The target is a bacterial protein of the NIPSNAP family. The site on it combines a helical surface with a neighbouring beta strand, and the binder is a nanobody of 126 residues.

Target sequence: MVTCYLKYVIDPYKLNEFEEYGKMWIRLVNKLGGTHQGYFLPHEGANNIAYALFTFPSLAAYEEYRVKMALDAECQEAYKFAEETKCILSYERSFMRPIFE

Starting nanobody: QVQLVESGGGLVQAGGSLRLSCAASGRINSSYVIGWFRQAQGKEREFVATITLSRGAAYYTNSVKGRFTISRDDATNTVYLQMNSLKPEDTAIYYCAAYDIGLGTRGTPGPTKFYWGQGTQVTVSS

Co-folded model of the target and the binder:
């Protein structure tokens, strides 16, 4: 098991667009073989930092997901939406070992 | 910038074999895949096969599994598509493509940018 931990720097004037982006990816990650564990948007504190977590059986499964995602029209539309709205200024991705129970 | 040059297309009878080559040059790293798409006359371009530069994992569309094999030569940055048991429905222009699957840890999101070769015609006669 490996968890992809995403930290986003977002445009605080575009939180609605970022929320829409996150809803797309919850479905899309699950469609392409991952388990999405949620998007976490600003509430109290910094108004421009968000997080997302999703888990794959292995790094090889994550690589396969990336290959499929590039070929998936809905995934490409989601990326186009982010590019057009510019709601995401940057991201940083880390791969972590999850512990349950 | 990535440049791709295909070769190996031609005319072959049904049941025959062809081997396509794609020579890749430019800024390519282990986050890329190189693969093949095809476009039959009057149809949309469709995915055929791709191979990862990270570990050489191959992925195929269902209609070619068991008949086509994609491989790479790391020393020459060349990707091959061995096409066996060819059928008339395999007739198409075959395009080599390269794209970054985003294995890096930082960036901004955007649509996948594909780099395309010129295409090579494959014609399978019955």
């Amino acid at each position: 098991m490996v968890t992809c931990y995403l930290k986003y720097v977002i445009d605080p004037y575009k939180l609605n667009e970022f929320e829409e982006y996150g809803k797309m990816w919850i479905r899309l990650v699950n469609k392409l073989g991952g388990t999405h564990q949620g998007y976490f948007l600003p509430h109290e504190g910094a108004n421009n930092i968000a997080y997302a977590l999703f888990t794959f059986p292995s790094l090889a499964a994550y690589e396969e997901y990336r290959v499929k995602m590039a070929l998936d029209a809905e995934c490409q539309e989601a990326y186009k939406f982010a590019e057009e709205t510019k709601c995401i200024l940057s991201y940083e991705r880390s791969f972590m070992r999850p512990i349950f129970e | 910038q990535v440049q791709l040059v295909e070769s190996g297309g031609g005319l072959v009878q049904a049941g025959g074999s062809l081997r396509l080559s794609c020579a890749a040059s430019g800024r390519i790293n282990s986050s890329y895949v190189i693969g093949w798409f095809r476009q039959a006359q009057g149809k949309e371009r469709e995915f055929v096969a791709t191979i990862t530069l990270s570990r050489g994992a191959a992925y195929y569309t269902n209609s070619v599994k068991g008949r086509f094999t994609i491989s790479r030569d790391d020393a020459t940055n060349t990707v091959y598509l061995q096409m066996n048991s060819l059928k008339p429905e395999d007739t198409a222009i075959y395009y080599c493509a390269a794209y970054d699957i985003g294995l890096g840890t930082r960036g901004t999101p955007g649509p996948t940018k594909f780099y395309w070769g010129q295409g090579t015609q494959v014609t399978v006669s019955s």

Residues are numbered sequentially along each chain, not by an antibody scheme. None of these binders has been made or tested, so all structures and binding effects are predictions.

At the start, the nanobody's CDR3 loop reaches from the target's helical R66 and V67, along the strand from Y91 to R93, to the helix bearing Y79 and E83. CDR2 sits by target E63, and framework residues F37 and F47 rest against target L71.

## Y99F, G104H and P111R

Do these three CDR3 mutations reduce binding to the target? No, they are predicted to increase it, and this candidate becomes the best design so far.

F99 still rests on target A70, and H104 keeps the backbone hydrogen bond to target R93. R111 retains proline's contacts and adds a salt bridge and a backbone hydrogen bond to target E83, despite the like charge of target K80 nearby. That pairing plausibly helps, though the mutations arrive together.

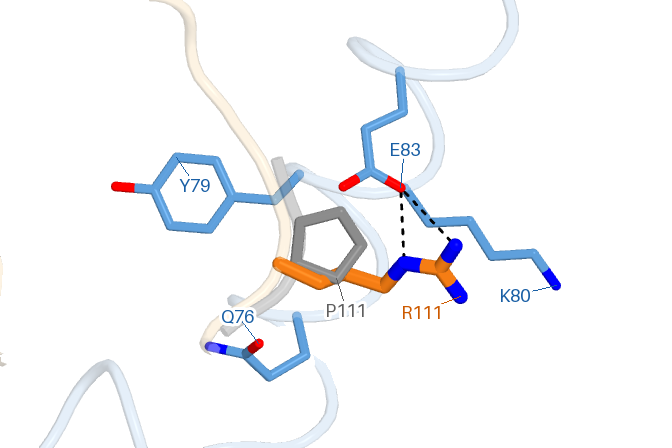
P111R beside target Q76, Y79, K80 and E83, with the old side chain gray, the new one orange and target residues blue. Only one of the repeated predictions is pictured each time, with dashes for its possible hydrogen bonds; the text follows the consensus of the predictions, so the two can differ.

## V33F, F99I and G110K

What is the expected effect of V33F in CDR1, with F99I and G110K in CDR3? They are expected to diminish binding, so none is kept.

F33 gains contact with target V67, but I99 only grazes target A70, where the aromatic ring sat snugly. K110 forms no salt bridge with target E83. The looser fit at 99 may outweigh the gain at 33.

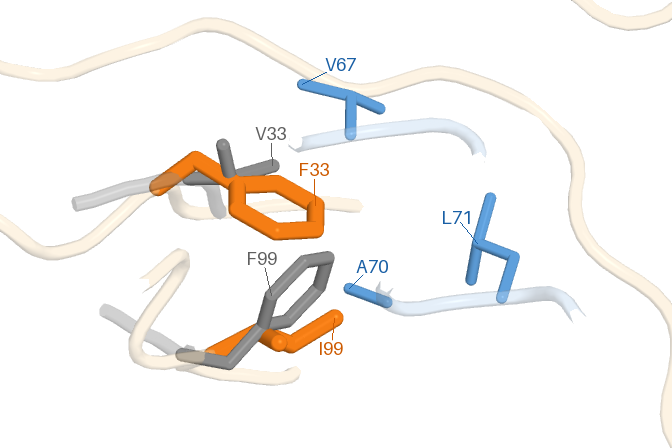
V33F and F99I with target V67, A70 and L71.

## V33L, I101E, T108Q and T112N

Is predicted binding lower or higher after these four mutations? Much lower, and the candidate is dropped.

No reliable bound arrangement emerges, so only the old contacts offer clues. I101 lay against target R66 and V67, a nonpolar contact that glutamate may suit poorly, and T112 hydrogen-bonded to target Q76. The cause cannot be singled out.

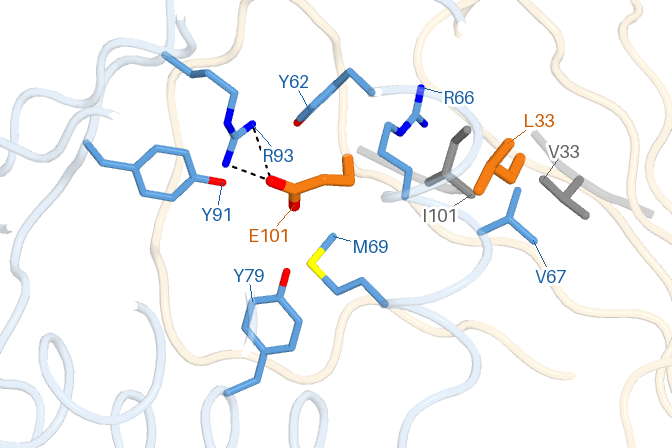
I101E and V33L with target residues including R66 and V67.

## L103S

Is L103S, in CDR3, an upgrade over the best design so far? Yes, it is a predicted upgrade for binding, and it is carried forward.

Leucine hardly reached target Y62 and R93, whereas serine nestles against both, and against target R66 and F95 too. Since this is the only mutation, it earns the credit. Serine apparently lets the loop settle into this patch in a way leucine does not.

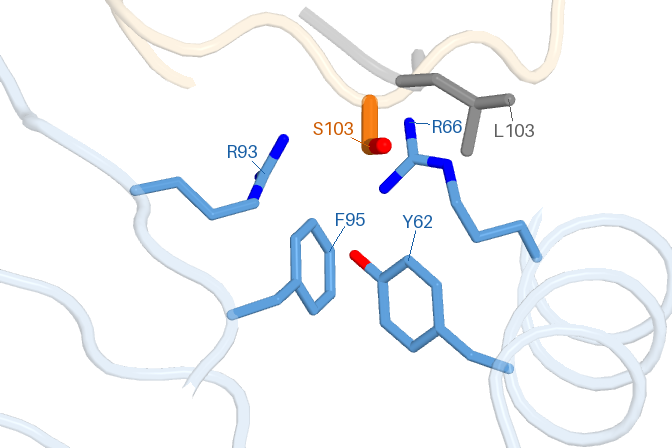
L103S among target Y62, R66, R93 and F95.

## S54M, T105S and R111Y

Do these mutations hurt the nanobody's binding? Yes, they are predicted to hurt it badly, and all are discarded.

In CDR2, methionine lacks the hydroxyl of S54, and the hydrogen bond to target E63 disappears. S105 bonds to target Y91 instead of pairing with the R93 backbone. Y111 touches only target Y79, giving up the E83 salt bridge. Polar anchors thus go in several places at once.

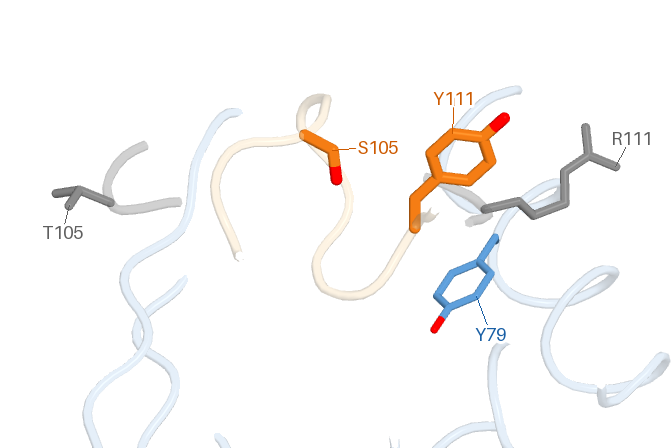
R111Y and T105S with target Y79, the old binder laid onto the new pose.

## I101W, T105S and R111I

Does this CDR3 trio reduce binding? Yes, the predicted reduction is large, so the design stays as it was.

The model cannot place this candidate with confidence. Isoleucine has no charge to offer target E83, and tryptophan may be too bulky beside target R66 and V67, but neither explanation is tested alone.

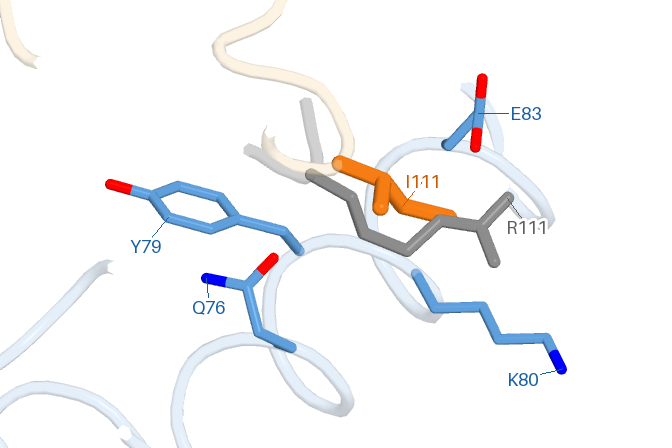
R111I with target Q76, Y79, K80 and E83.

## S103Y

What is the expected effect of S103Y on binding? Essentially none, and serine stays.

Tyrosine touches the same target residues, Y62, R66, R93 and F95, while binder T52 slips off target E63. The patch evidently has room for a large ring, so small size alone cannot explain serine's advantage over leucine. Serine and tyrosine share a hydroxyl, though the contacts do not show that it matters.

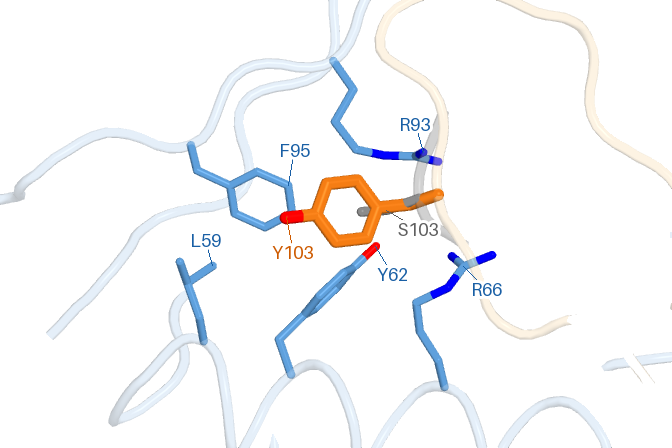
S103Y with target L59, Y62, R66, R93 and F95.

## S103L, G107V, T108V and P109T

Is binding lower or higher after these four CDR3 mutations? It is computed to be far lower, and none is retained.

Restoring leucine trades the snug fit at 103 for a backbone hydrogen bond to target R93. V107 touches target Y91 but loses glycine's backbone pairing with it, and V108 remains peripheral. T109 abandons proline's seat among target Y79, A82, I88 and Y91. Glycine's flexibility and proline's rigid ring probably both help shape this stretch.

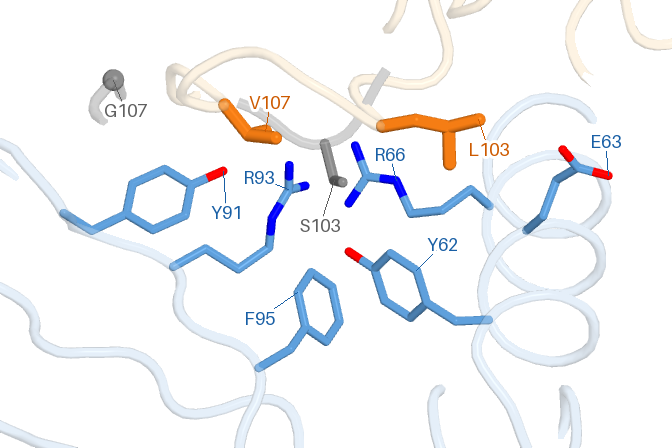
S103L and G107V with target residues including Y62, R66, Y91 and R93.

## Y59D, I101L, R111A and F114M

Is this set an upgrade for binding? No, it is a steep predicted downgrade and is set aside.

In CDR2, D59 loses tyrosine's contacts with target E64 and V67, perhaps repelled by the glutamate. M114 leaves target L71, and A111 is too short and uncharged to engage target E83. L101 keeps most of isoleucine's contacts, making it the least obvious suspect.

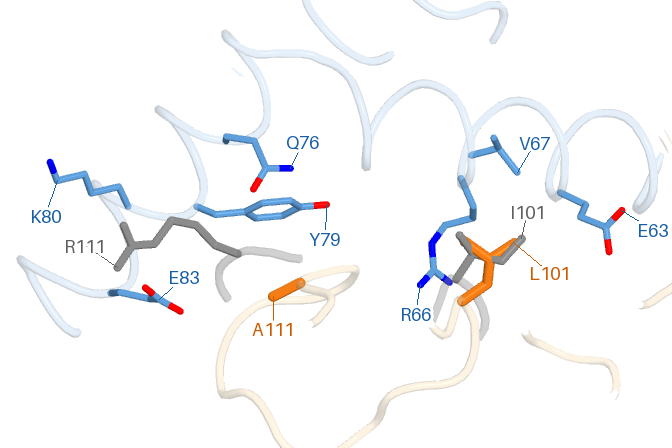
R111A and I101L with target residues including R66, V67, Y79 and E83.

## I101V

Does I101V hurt binding? No, predicted binding is essentially unchanged, and isoleucine is retained.

Valine, one carbon shorter, no longer reaches target E63. It still lies against target R66 and V67 and keeps the backbone hydrogen bond to R66, which suggests that these are the position's more important contacts.

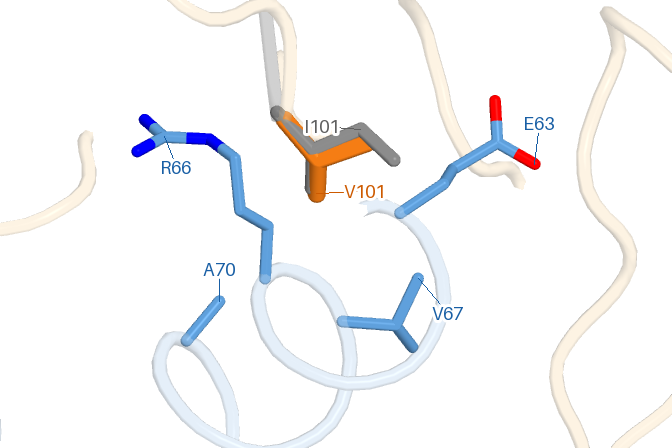
I101V with target E63, R66, V67 and A70.

## R106P

Does R106P, in CDR3, reduce binding? Yes, the prediction is weaker binding, so arginine stays.

R106 lay against target E92 and formed a salt bridge with it, while proline merely brushes target Y91. Nearby contacts shift too: binder T105 gains some, but S103 loses target Y62 and R66. Both the missing charge and a stiffer backbone could contribute.

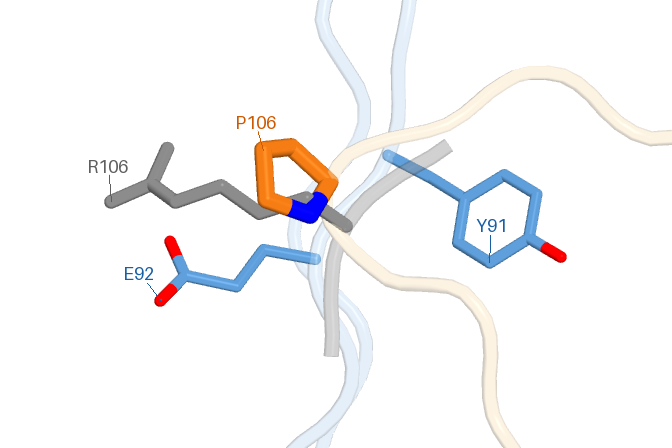
R106P beside target Y91 and E92.

## R111N

What is the expected effect of R111N alone? It is expected to diminish binding sharply, and it is not adopted.

Asparagine hydrogen-bonds to the backbone of target Q76 and keeps its own backbone bond to target E83. However, the salt bridge and the packing against target K80 and E83 vanish, and neighbouring binder T112 loses its hydrogen bonds to Q76. Polarity alone seems insufficient here, with arginine's reach and charge probably securing this end of the loop.

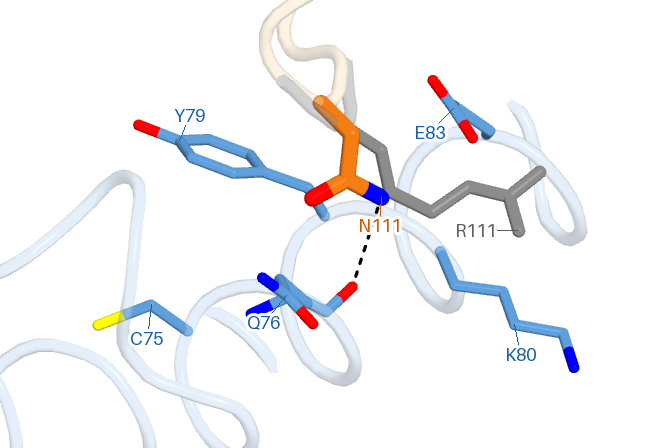
R111N with target C75, Q76, Y79, K80 and E83.

## F99A, T108L, R111K and T112A

Is predicted binding lower or higher after these CDR3 mutations? Far lower, so the best design so far stands.

No dependable complex is found. The alanines remove the ring that covered target A70 and L71 and the hydroxyl that bonded to target Q76. Lysine preserves the charge at 111, but amid these losses we cannot tell whether it could replace arginine.

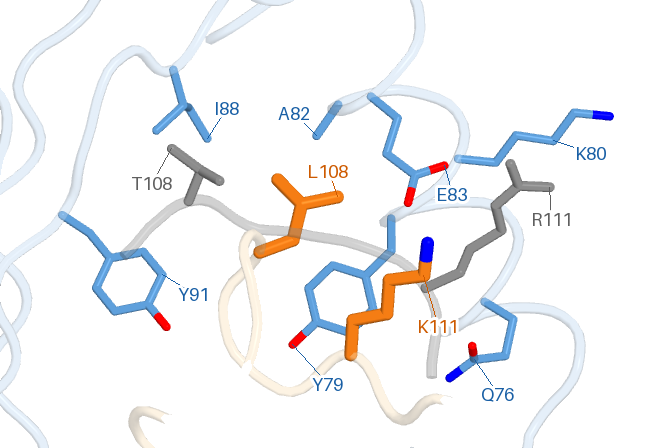
R111K and T108L with target residues including Y79, E83 and I88, the variant laid onto the earlier design's pose.

## F99Y, T105V, R111N and F114Y

Is this combination an upgrade for binding? No, it is modelled as a large downgrade and is left behind.

N111 again lacks the salt bridge to target E83, and binder T112 again releases target Q76. Since R111N alone causes a large predicted drop, it may be explanation enough. Both new tyrosines lose contact with target L71, although Y114 hydrogen-bonds to the backbone of target A70. V105 keeps its backbone pairing.

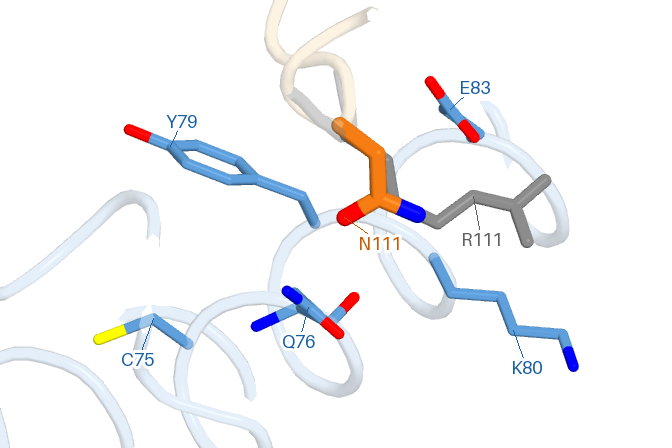
R111N with target C75, Q76, Y79, K80 and E83.

## Y59K, T105R, T108V and G110H

Do these four mutations hurt binding? No, they are predicted to help, and the candidate becomes the best design so far.

R105 keeps the backbone pairing with target R93 and adds a salt bridge to target E92, joining binder R106. H110 rests against target E83, K59 exchanges target E64 and V67 for L71, and V108 still hardly touches the target. The extra charge pair is a plausible benefit, but its share is not isolated.

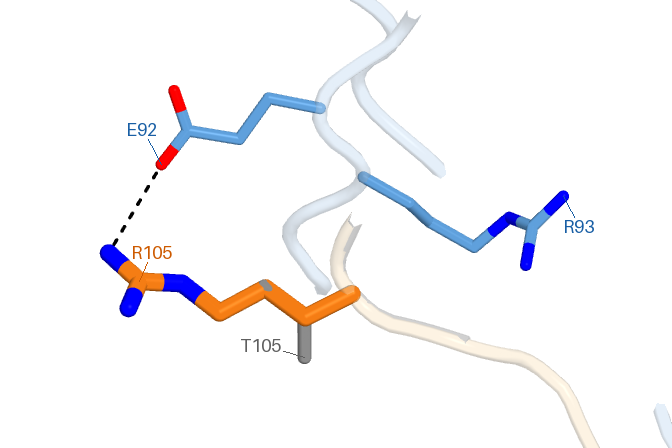
T105R beside target E92 and R93.

## R55F, I101P and R105Y

Do these three mutations reduce binding? Yes, by a wide predicted margin, and they are not carried forward.

In CDR2, F55 loses arginine's salt bridge to target E63, and binder S54 loses its hydrogen bond there too. Y105 keeps the backbone pairing but cannot form a salt bridge with target E92. P101 still contacts target R66 and V67, so the lost charge pairs seem the likelier cause.

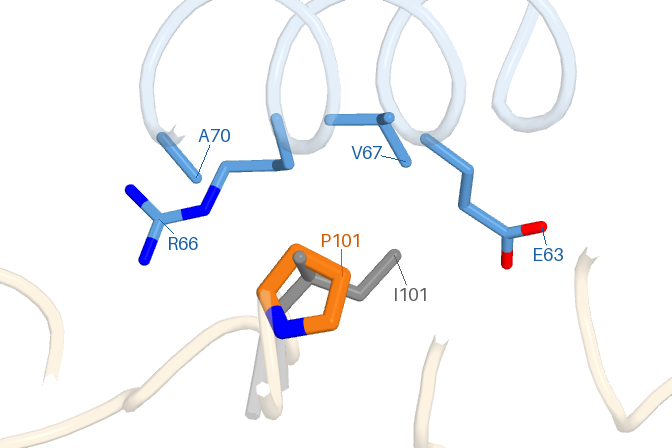
I101P with target E63, R66, V67 and A70.

The best design overall carries Y59K, Y99F, L103S, G104H, T105R, T108V, G110H and P111R. It is predicted to bind far better than the start, with a confidently modelled interface.

Final nanobody: QVQLVESGGGLVQAGGSLRLSCAASGRINSSYVIGWFRQAQGKEREFVATITLSRGAAKYTNSVKGRFTISRDDATNTVYLQMNSLKPEDTAIYYCAAFDIGSHRRGVPHRTKFYWGQGTQVTVSS

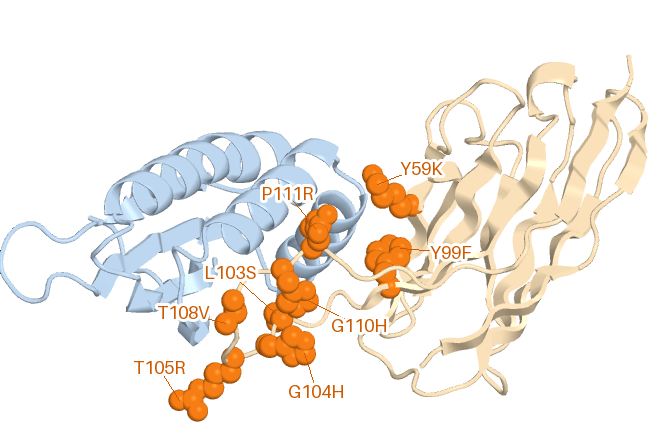
The whole final complex, with the target pale blue, the binder pale orange and side chains that differ from the start as orange spheres.

For this target, the predictions favor arginines facing its glutamates: binder R111 at E83, R105 and R106 at E92, and R55, alongside S54, at E63. Single mutations support the arginines at 111 and 106, while the others rest on combined changes.

Between these anchors, the models favor serine or tyrosine over leucine at binder position 103, and accept isoleucine or valine at 101. With less direct evidence, they favor phenylalanine at 99 over target A70 and L71, G107 pairing with the strand, P109 among the target's tyrosines, and T112 bonding to target Q76. The changes to avoid are those that strip charge from the anchors, especially at 111, or disturb CDR3's backbone pairing with the target strand.